# An antibody Fv against a bacterial immunity protein

Our target is a small bacterial protein of the colicin and pyocin immunity family, whose members protect a cell from its own toxin. The site is mostly helical and rich in aspartate and glutamate, with hydrophobic side chains among the charges.

Here is the target: MPMTYEEYLDEVTTLITEKYDLEDEAAIALVMAAQDKEYFCPHDDDPALRNLEQAHADARKLFKERQNFLA

And here is the starting Fv: VH: EVQLQESGPGLVKPSETLSLTCTVSGFSLSDYAVSWVRQPPGKGLEWLGVMNVEGKARYNSVFKSRLTISKDNSKNQVSLKLSSVTAADTAVYYCARRQDGPGGLAYWGQGTLVTVSS VL: DIVLTQSPDSLAVSLGERATINCRASESILRFGIDPLHWFQQKPGQPPKLLIYRASTRVSGIPDRFSGSGSRTDFTLTISSLQAEDVAVYYCHQRRNNRHTFGGGTKVEIK

Modelled complex:
Amino acid sequence: MPMTYEEYLDEVTTLITEKYDLEDEAAIALVMAAQDKEYFCPHDDDPALRNLEQAHADARKLFKERQNFLA
Amino acid sequence: EVQLQESGPGLVKPSETLSLTCTVSGFSLSDYAVSWVRQPPGKGLEWLGVMNVEGKARYNSVFKSRLTISKDNSKNQVSLKLSSVTAADTAVYYCARRQDGPGGLAYWGQGTLVTVSS
Amino acid sequence: DIVLTQSPDSLAVSLGERATINCRASESILRFGIDPLHWFQQKPGQPPKLLIYRASTRVSGIPDRFSGSGSRTDFTLTISSLQAEDVAVYYCHQRRNNRHTFGGGTKVEIK
């Protein structure tokens, strides 16, 4: 069963805290900032993007580029 | 198949260091964090800490001064060291991993009893 | 750290009757509209077994008599018709901030 959008944001947030040792508040802020910059907009049209491989990729990208998302 | 297995000495003397190893298979320590959880006889579950993918540990603050978690990705092993043990550290020790996606600790080792006794 | 308080500490229920277990979190655990509160069953000599994740989703293979509900700070595990094999200790669990906590456990026995 594909993840809902909210479950997907939660999974990406979880992966950021688990993999990169960010506190929950920082990981949530990063995911929210990415959402505010329309990073997740493709999910509006394609729920198949909400898979575990993509979640790992998004967690890595958001963390590695966090300076850009938080600016 | 995801599996975790704890190993180490069953008996440790007071004031010494408890040392355990969690050997994993069916997944990579480069992809998943592993937690250590213990359970004293007749008592509840106590989370001790977690080893993350990048090799950093996070600890329960109660144990932080005595606890070291480390890993070796090439050996598929996560290690636990708890120093200066007392009888209060007698417990079954588990390692566990979260399931993909939904967030619960779905994969547990069988547990290993460590008794602290002279 | 988020403290999880379970009640009752122990519960005796007749076979076929309803068992209700409560878990209260010291602060809301709601995140993105999701409550990452999990329930475990533990039988003697065994590791904990995940029953329900994200408050209300049963793990594949868990009988329909187990259900979870609640949100934010107040959560409930219900066994609608207790069976003999359901005698166990039940724990709630959360992992916000990659810092896990468990409730104190609820022992369920047959009356």

All the structures and binding effects we discuss are computed, and none is measured. Numbering runs sequentially along each chain. Binder residues carry VH or VL, and residues with no chain label are the target's. Each variant is built on the current lead, the best design so far.

## The CDR3 loops and CDR-H2

We begin with VH Arg98→Tyr/VL Arg95→Tyr/VL Asn97→Lys. VH Arg98 forms salt bridges with the target's Glu11 and Glu18 and rests on Thr14. VL Arg95 also pairs with Glu18, while VL Asn97 hydrogen-bonds to Glu23 and Asp24. The combination is predicted to make a looser binder than the starting design, which stays our lead.

No reliable pose emerges, so we have no new contacts to inspect. Taking two arginines away from an acidic surface is plausibly costly, but we cannot separate the three mutations.

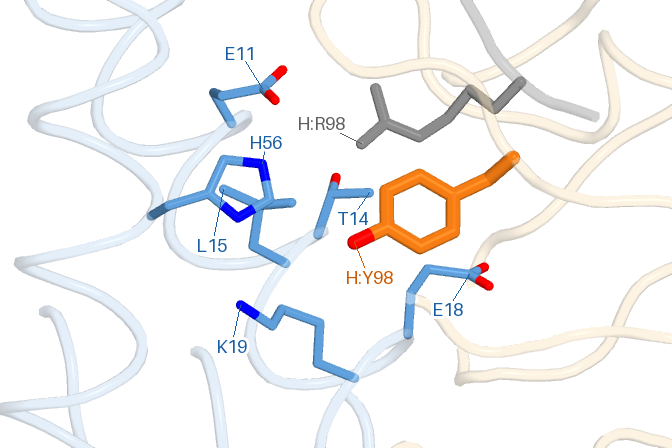
VH Arg98→Tyr, with the old side chain gray, the new one orange, and target residues including Glu11, Thr14 and Glu18 blue. Each close-up shows one of several predicted models, with close polar atoms joined by dashes; the text follows the consensus of the predictions, so the two can differ.

Next is VH Gly101→Asn, at a CDR-H3 glycine that only grazes Glu11 and Leu52. Judged against the current lead, this variant's modelled hold is neither firmer nor looser. The asparagine reaches Met3, apparently to little effect, so the glycine stays.

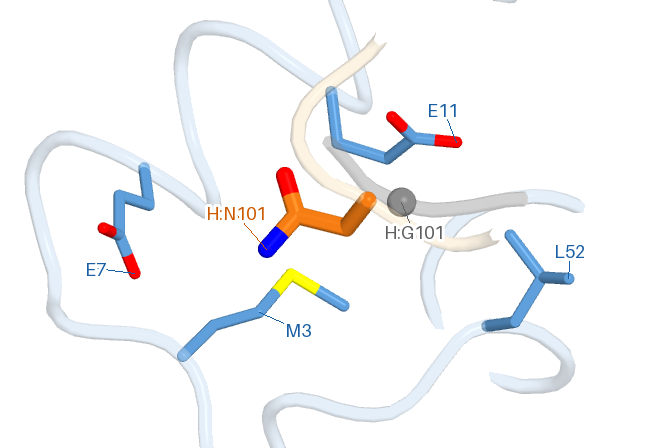
VH Gly101→Asn beside the target's Met3, Glu7, Glu11 and Leu52.

In CDR-H2, VH Asn52→Leu replaces a residue that skims the stretch from Glu18 to Asp21. After this mutation, the binder shows a large gain in predicted affinity and becomes the current lead.

The leucine lies against Glu18 and Asp21. Elsewhere, VH Asp31 gains a salt bridge to Lys19, VH Val53 meets Glu18, and VL Asn98 bonds to the backbone of Thr17, although VL Asn97 stops leaning on Glu23. Even acidic residues offer carbon surface, and a closer fit against it probably helps.

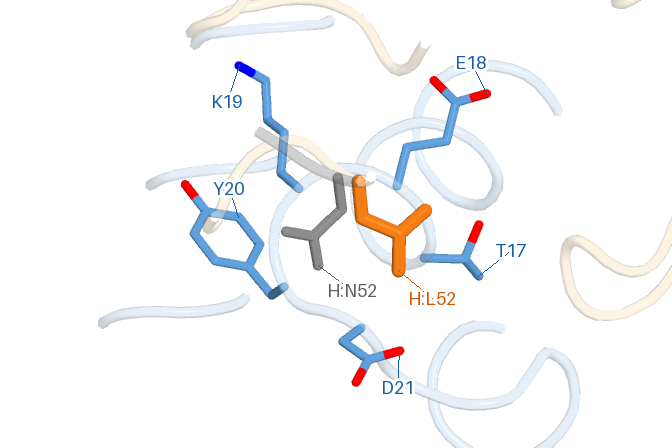
VH Asn52→Leu with the target stretch from Thr17 to Asp21.

## CDR-H1 and CDR-L3

Now consider VH Ser30→Asp/VH Asp31→Asn/VL Asn97→Arg. VH Ser30 scarcely reaches Lys19, VH Asp31 makes the salt bridge to it, and VL Asn97 sits against Asp24 with hydrogen bonds involving both backbones. This variant is one to drop: it is predicted to bind far worse.

Both new VH residues merely brush Lys19. VL Arg97 still touches Asp24 but lacks the hydrogen bonds, and a new salt bridge from VL Arg99 to Glu23 apparently cannot compensate. Either chain could be responsible.

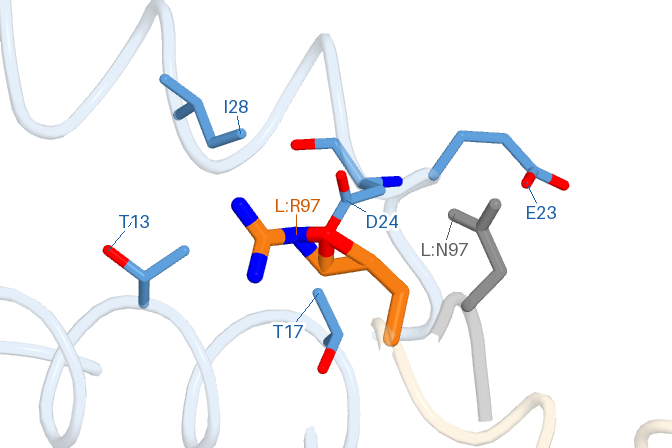
VL Asn97→Arg near the target's Thr17, Glu23 and Asp24.

VL Asn97→Tyr changes only that asparagine, with its bonds to Asp24. The computed affinity trails that of the current lead by a wide margin, and the mutation is discarded.

Tyrosine keeps contact with Asp24 but loses the hydrogen bonds. The VH Asp31 salt bridge goes too, as does a bond from VH Arg58 to the Asp21 backbone. The compact asparagine probably allows a close approach to the target backbone that larger residues cannot match, which also fits the lysine and arginine variants.

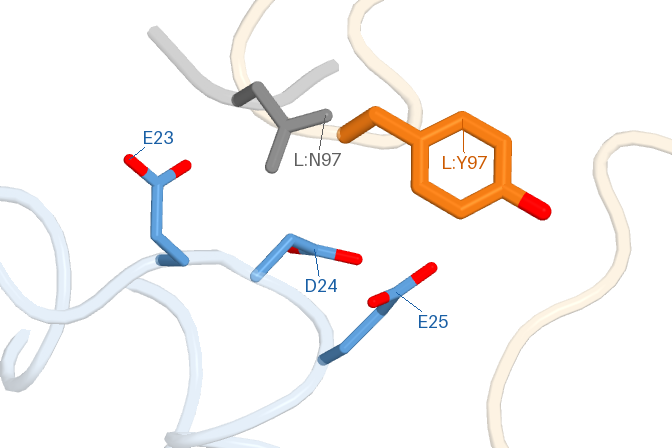
VL Asn97→Tyr beside the target's Glu23, Asp24 and Glu25.

Next door is VL Arg96→Tyr. This arginine pairs with Asp24 in the starting design but hardly touches it in the current lead. Once tyrosine is introduced, the Fv becomes a tighter binder in the prediction, and we carry it forward.

The tyrosine settles against Asp24. VH Pro102 gains contact with Glu11 and Thr14, and VL Asn97 bonds to Glu23, while the VH Asp31 salt bridge is lost. A ring that makes contact seems more useful here than a charge that is hardly engaged.

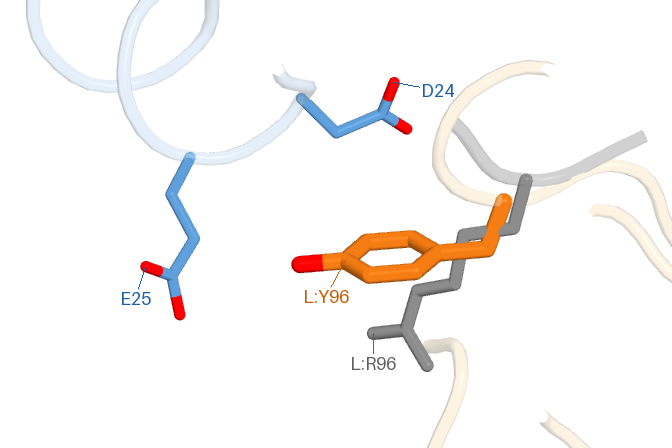
VL Arg96→Tyr with the target's Asp24 and Glu25.

## CDR-H3 and the CDR1 loops

VH Asp100→Phe replaces an aspartate that touches Leu52 and lies close to the likewise negative Glu11. The mutation likely makes a tighter binder, by prediction, and this variant is now the current lead.

Phenylalanine contacts Met3, Glu11, Asn51, Leu52 and Ala55, although two recent contacts lapse, VH Pro102 with Thr14 and VL Asn97 with Glu23. The gain may come from relieving charge repulsion, from covering a partly hydrophobic patch, or from both.

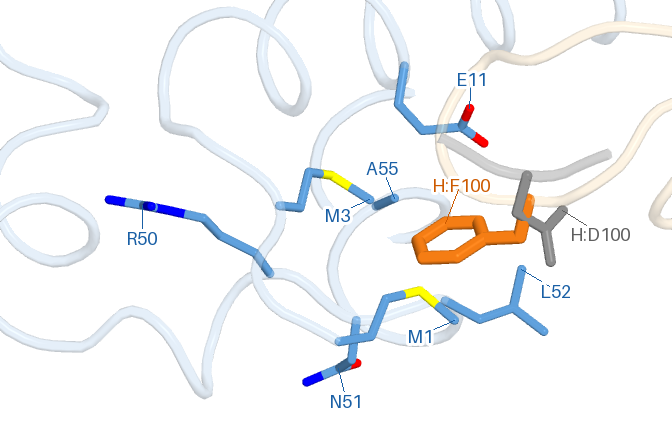
VH Asp100→Phe among the target's Met3, Glu11, Asn51, Leu52 and Ala55.

With VH Arg98→His we return to the arginine that spans Glu11 and Glu18 over Thr14. Judged against the current lead, this variant's predicted hold is looser, so arginine stays.

Histidine keeps the Thr14 contact and hydrogen-bonds to Glu11, but both salt bridges vanish. Shorter and mostly uncharged, it probably cannot serve two glutamates at once, and gains elsewhere, including the restored VH Asp31 salt bridge, seem insufficient.

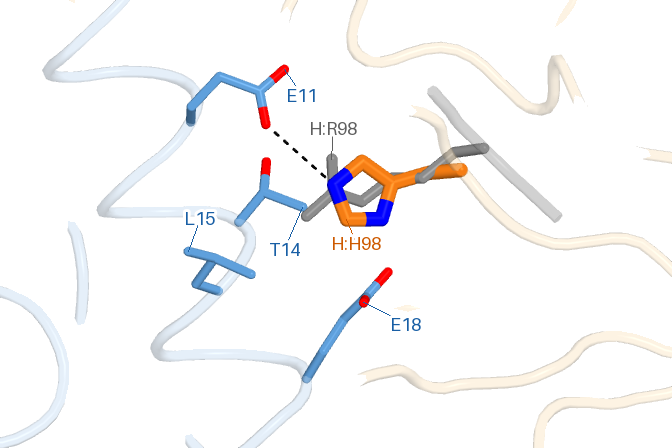
VH Arg98→His facing the target's Glu11, Thr14, Leu15 and Glu18.

VH Tyr32→Asn removes a CDR-H1 ring that just grazes Leu52. After this mutation, the binder is expected to show parity with the current lead, which stands. Asparagine makes no lasting contact, and packing shifts around VH Pro102 and VL Arg31. The ring apparently contributes little.

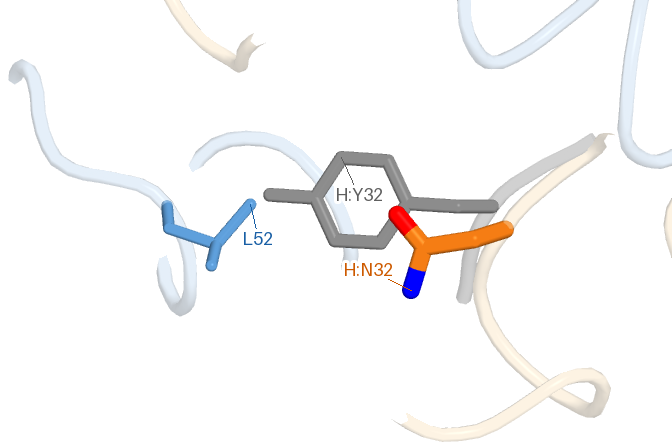
VH Tyr32→Asn near the target's Leu52.

What about VL Arg31→Lys? This CDR-L1 arginine bridges Asp10 and Asp24, hydrogen-bonds to Thr14 and touches Ile28. The predicted verdict: no gain, no loss, and no change of lead. Lysine reproduces those interactions and adds Thr13, suggesting that either long, positive side chain will do.

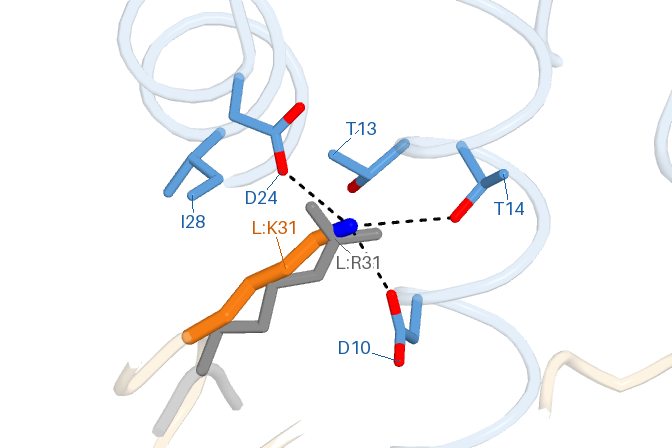
VL Arg31→Lys among the target's Asp10, Thr13, Thr14, Asp24 and Ile28.

VH Gly101→Ser revisits the glycine, whose backbone now bonds to Glu11. The computed affinity roughly equals that of the current lead, so glycine remains. Serine preserves the bond and reaches Met3, as asparagine does. The useful contact seems to belong to the backbone, leaving some freedom in the side chain.

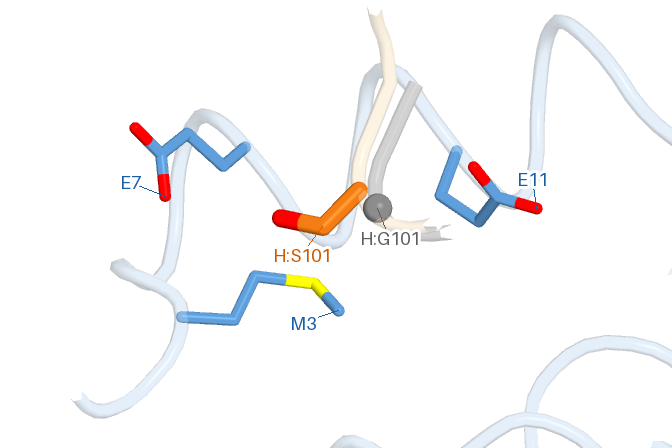
VH Gly101→Ser with the target's Met3, Glu7 and Glu11.

VH Pro102→Asn replaces a proline lying against Glu7, Asp10 and Glu11. Once it is introduced, the modelled binder is neither tighter nor weaker, and the lead is unchanged. Asparagine only brushes Glu11, so the proline's packing appears dispensable.

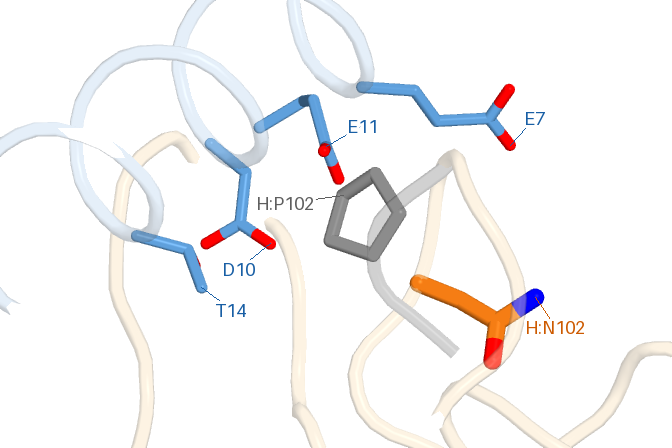
VH Pro102→Asn beside the target's Glu7, Asp10, Glu11 and Thr14.

Now take VH Tyr32→Lys/VH Ala33→Leu/VH Arg98→Lys. The tyrosine is at the fringe of Leu52, the alanine sits against Glu18, and the arginine bridges Glu11 and Glu18. Together these mutations are predicted to make a far looser binder, and we leave them behind.

There is no dependable pose to explain why. Leucine might crowd Glu18, or lysine might fail to span the glutamates, but neither is tested alone.

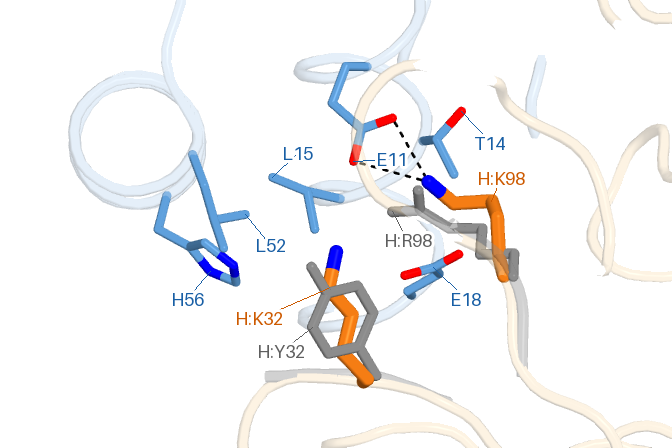
VH Arg98→Lys/VH Tyr32→Lys with target residues including Glu11, Glu18, Leu52 and His56.

VH Pro102→Glu puts an acid where proline meets Glu7, Asp10 and Glu11. Judged against the current lead, the computed hold is about as firm, and the variant is not adopted.

The glutamate hardly engages Glu11, which may be why its charge is tolerated. Meanwhile, VH Phe100 trades Met3, Glu11 and Asn51 for Leu15 and His56.

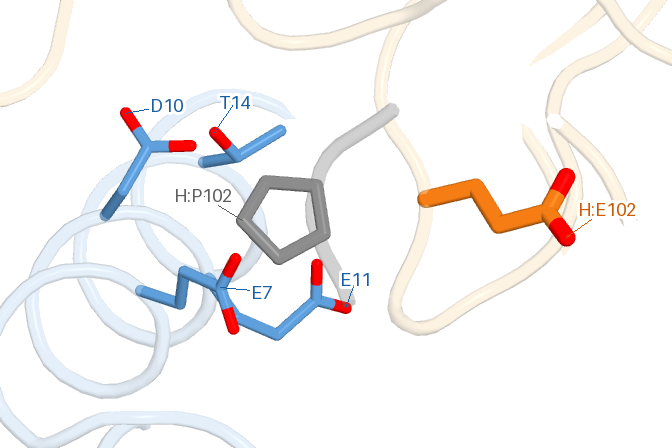
VH Pro102→Glu near the target's Glu7, Asp10, Glu11 and Thr14.

## VH around the target's Glu18 and Asp21

VH Leu52→Lys changes the leucine resting on Glu18 and Asp21. After this mutation, predicted affinity is level with the current lead, so leucine stays.

Lysine still lies against Glu18, forms a salt bridge with Asp21 and bonds to the Thr17 backbone. Its aliphatic stem probably stands in for leucine, while the cost of shedding water may offset its polar gains.

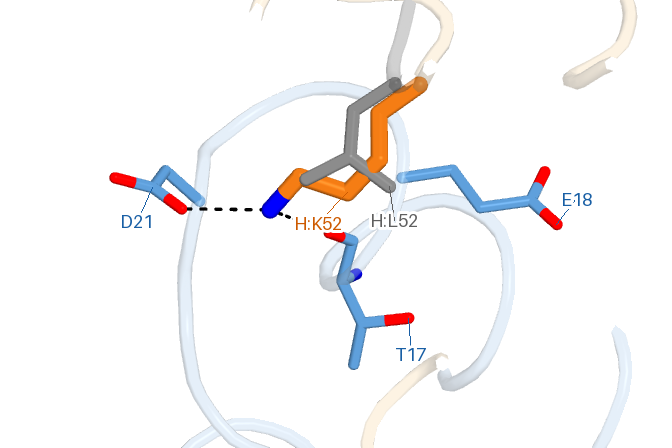
VH Leu52→Lys with the target's Thr17, Glu18 and Asp21.

Next comes VH Lys56→Ser/VH Arg58→Lys/VH Pro102→Glu. The lysine scarcely reaches Asp21, the arginine pairs with Asp21 and Glu23, and the proline contacts Glu7, Asp10 and Glu11. This variant is a keeper: it is predicted to bind better and becomes the current lead.

VH Ser56 hydrogen-bonds to Asp21, and VH Lys58 keeps only the Asp21 salt bridge. VH Glu102 again grazes Glu11, with VH Phe100 moving toward Leu15 and His56. Since VH Pro102→Glu alone is neutral, the rearrangement around Asp21 is a plausible source of the gain, but no single mutation can take the credit.

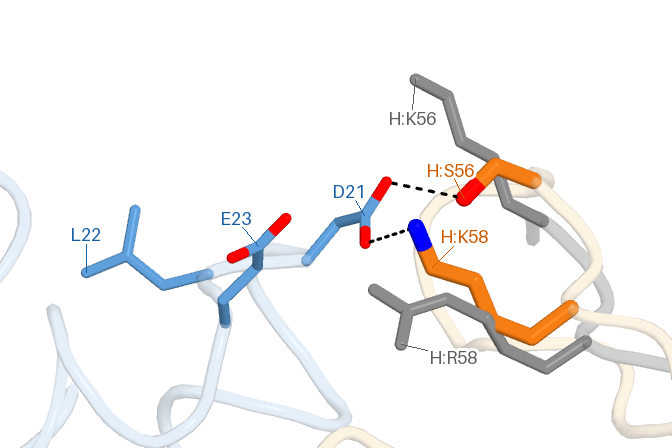
VH Arg58→Lys/VH Lys56→Ser beside the target's Asp21, Leu22 and Glu23.

VH Arg98→Trp sets a large ring in place of the arginine joining Glu11 and Glu18. Its predicted affinity trails that of the current lead, and we retain arginine.

Tryptophan contacts Leu15 and hydrogen-bonds to Glu18, but the salt bridges are gone. VH Ser56 also loses its bond, and VH Phe100 leaves Leu15 and His56. As with histidine, a hydrogen bond seems a poor substitute for the charge pairing.

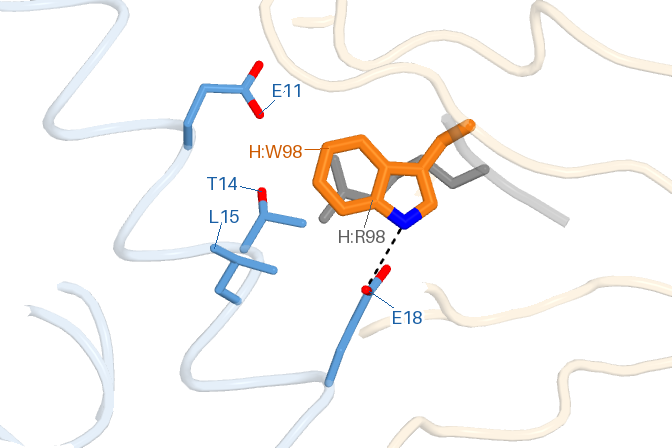
VH Arg98→Trp facing the target's Glu11, Thr14, Leu15 and Glu18.

VH Val53→Ile enlarges a residue that touches Glu18 and Lys19 and shares a backbone hydrogen bond with Glu18. With isoleucine in place, the modelled binder is neither tighter nor weaker, so valine stays. The residue's own contacts persist while others reshuffle, and the extra carbon apparently adds little.

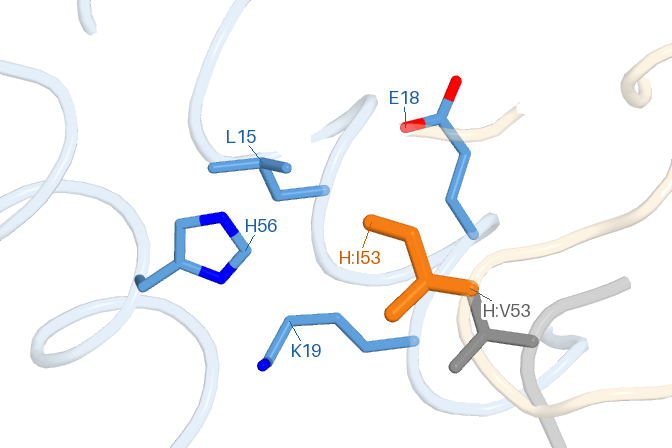
VH Val53→Ile near the target's Leu15, Glu18, Lys19 and His56.

## The whole interface

The best design overall carries VH Asn52→Leu/VH Lys56→Ser/VH Arg58→Lys/VH Asp100→Phe/VH Pro102→Glu/VL Arg96→Tyr. It is predicted to bind far better than the starting Fv, with a confidently modelled interface.

Here is its sequence: VH: EVQLQESGPGLVKPSETLSLTCTVSGFSLSDYAVSWVRQPPGKGLEWLGVMLVEGSAKYNSVFKSRLTISKDNSKNQVSLKLSSVTAADTAVYYCARRQFGEGGLAYWGQGTLVTVSS VL: DIVLTQSPDSLAVSLGERATINCRASESILRFGIDPLHWFQQKPGQPPKLLIYRASTRVSGIPDRFSGSGSRTDFTLTISSLQAEDVAVYYCHQRYNNRHTFGGGTKVEIK

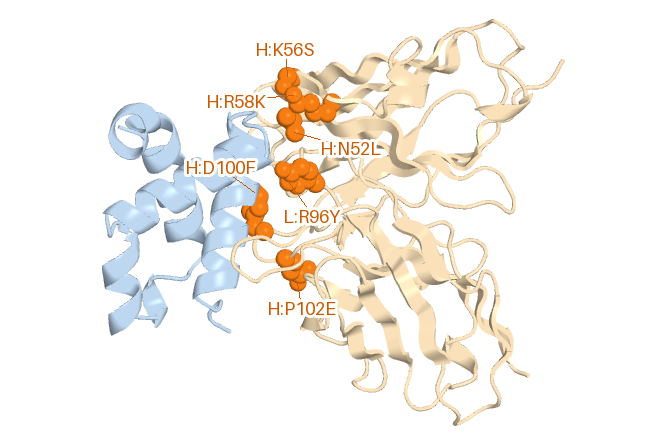
The final complex, with the target pale blue, the binder pale orange, and side chains that differ from the start as orange spheres.

So what does this target want? The predictions favor positive charge where it can span two acids: arginine at VH 98, between Glu11 and Glu18, and arginine or lysine at VL 31, between Asp10 and Asp24. They also favor asparagine at VL 97, hydrogen-bonded to Asp24.

Acidic as the site is, they reward packing too: leucine or lysine at VH 52, phenylalanine at VH 100 beside Leu52, and tyrosine at VL 96 against Asp24. Serine at VH 56 and lysine at VH 58 suit Asp21 as part of a combination. VL Phe32 covers the hydrophobic patch around Ile28, though no variant tests it. VH 32, 53, 101 and 102 tolerate the single substitutions tried.

The predictions argue against rings at VH 98, large side chains at VL 97, and an aspartate at VH 100 next to Glu11.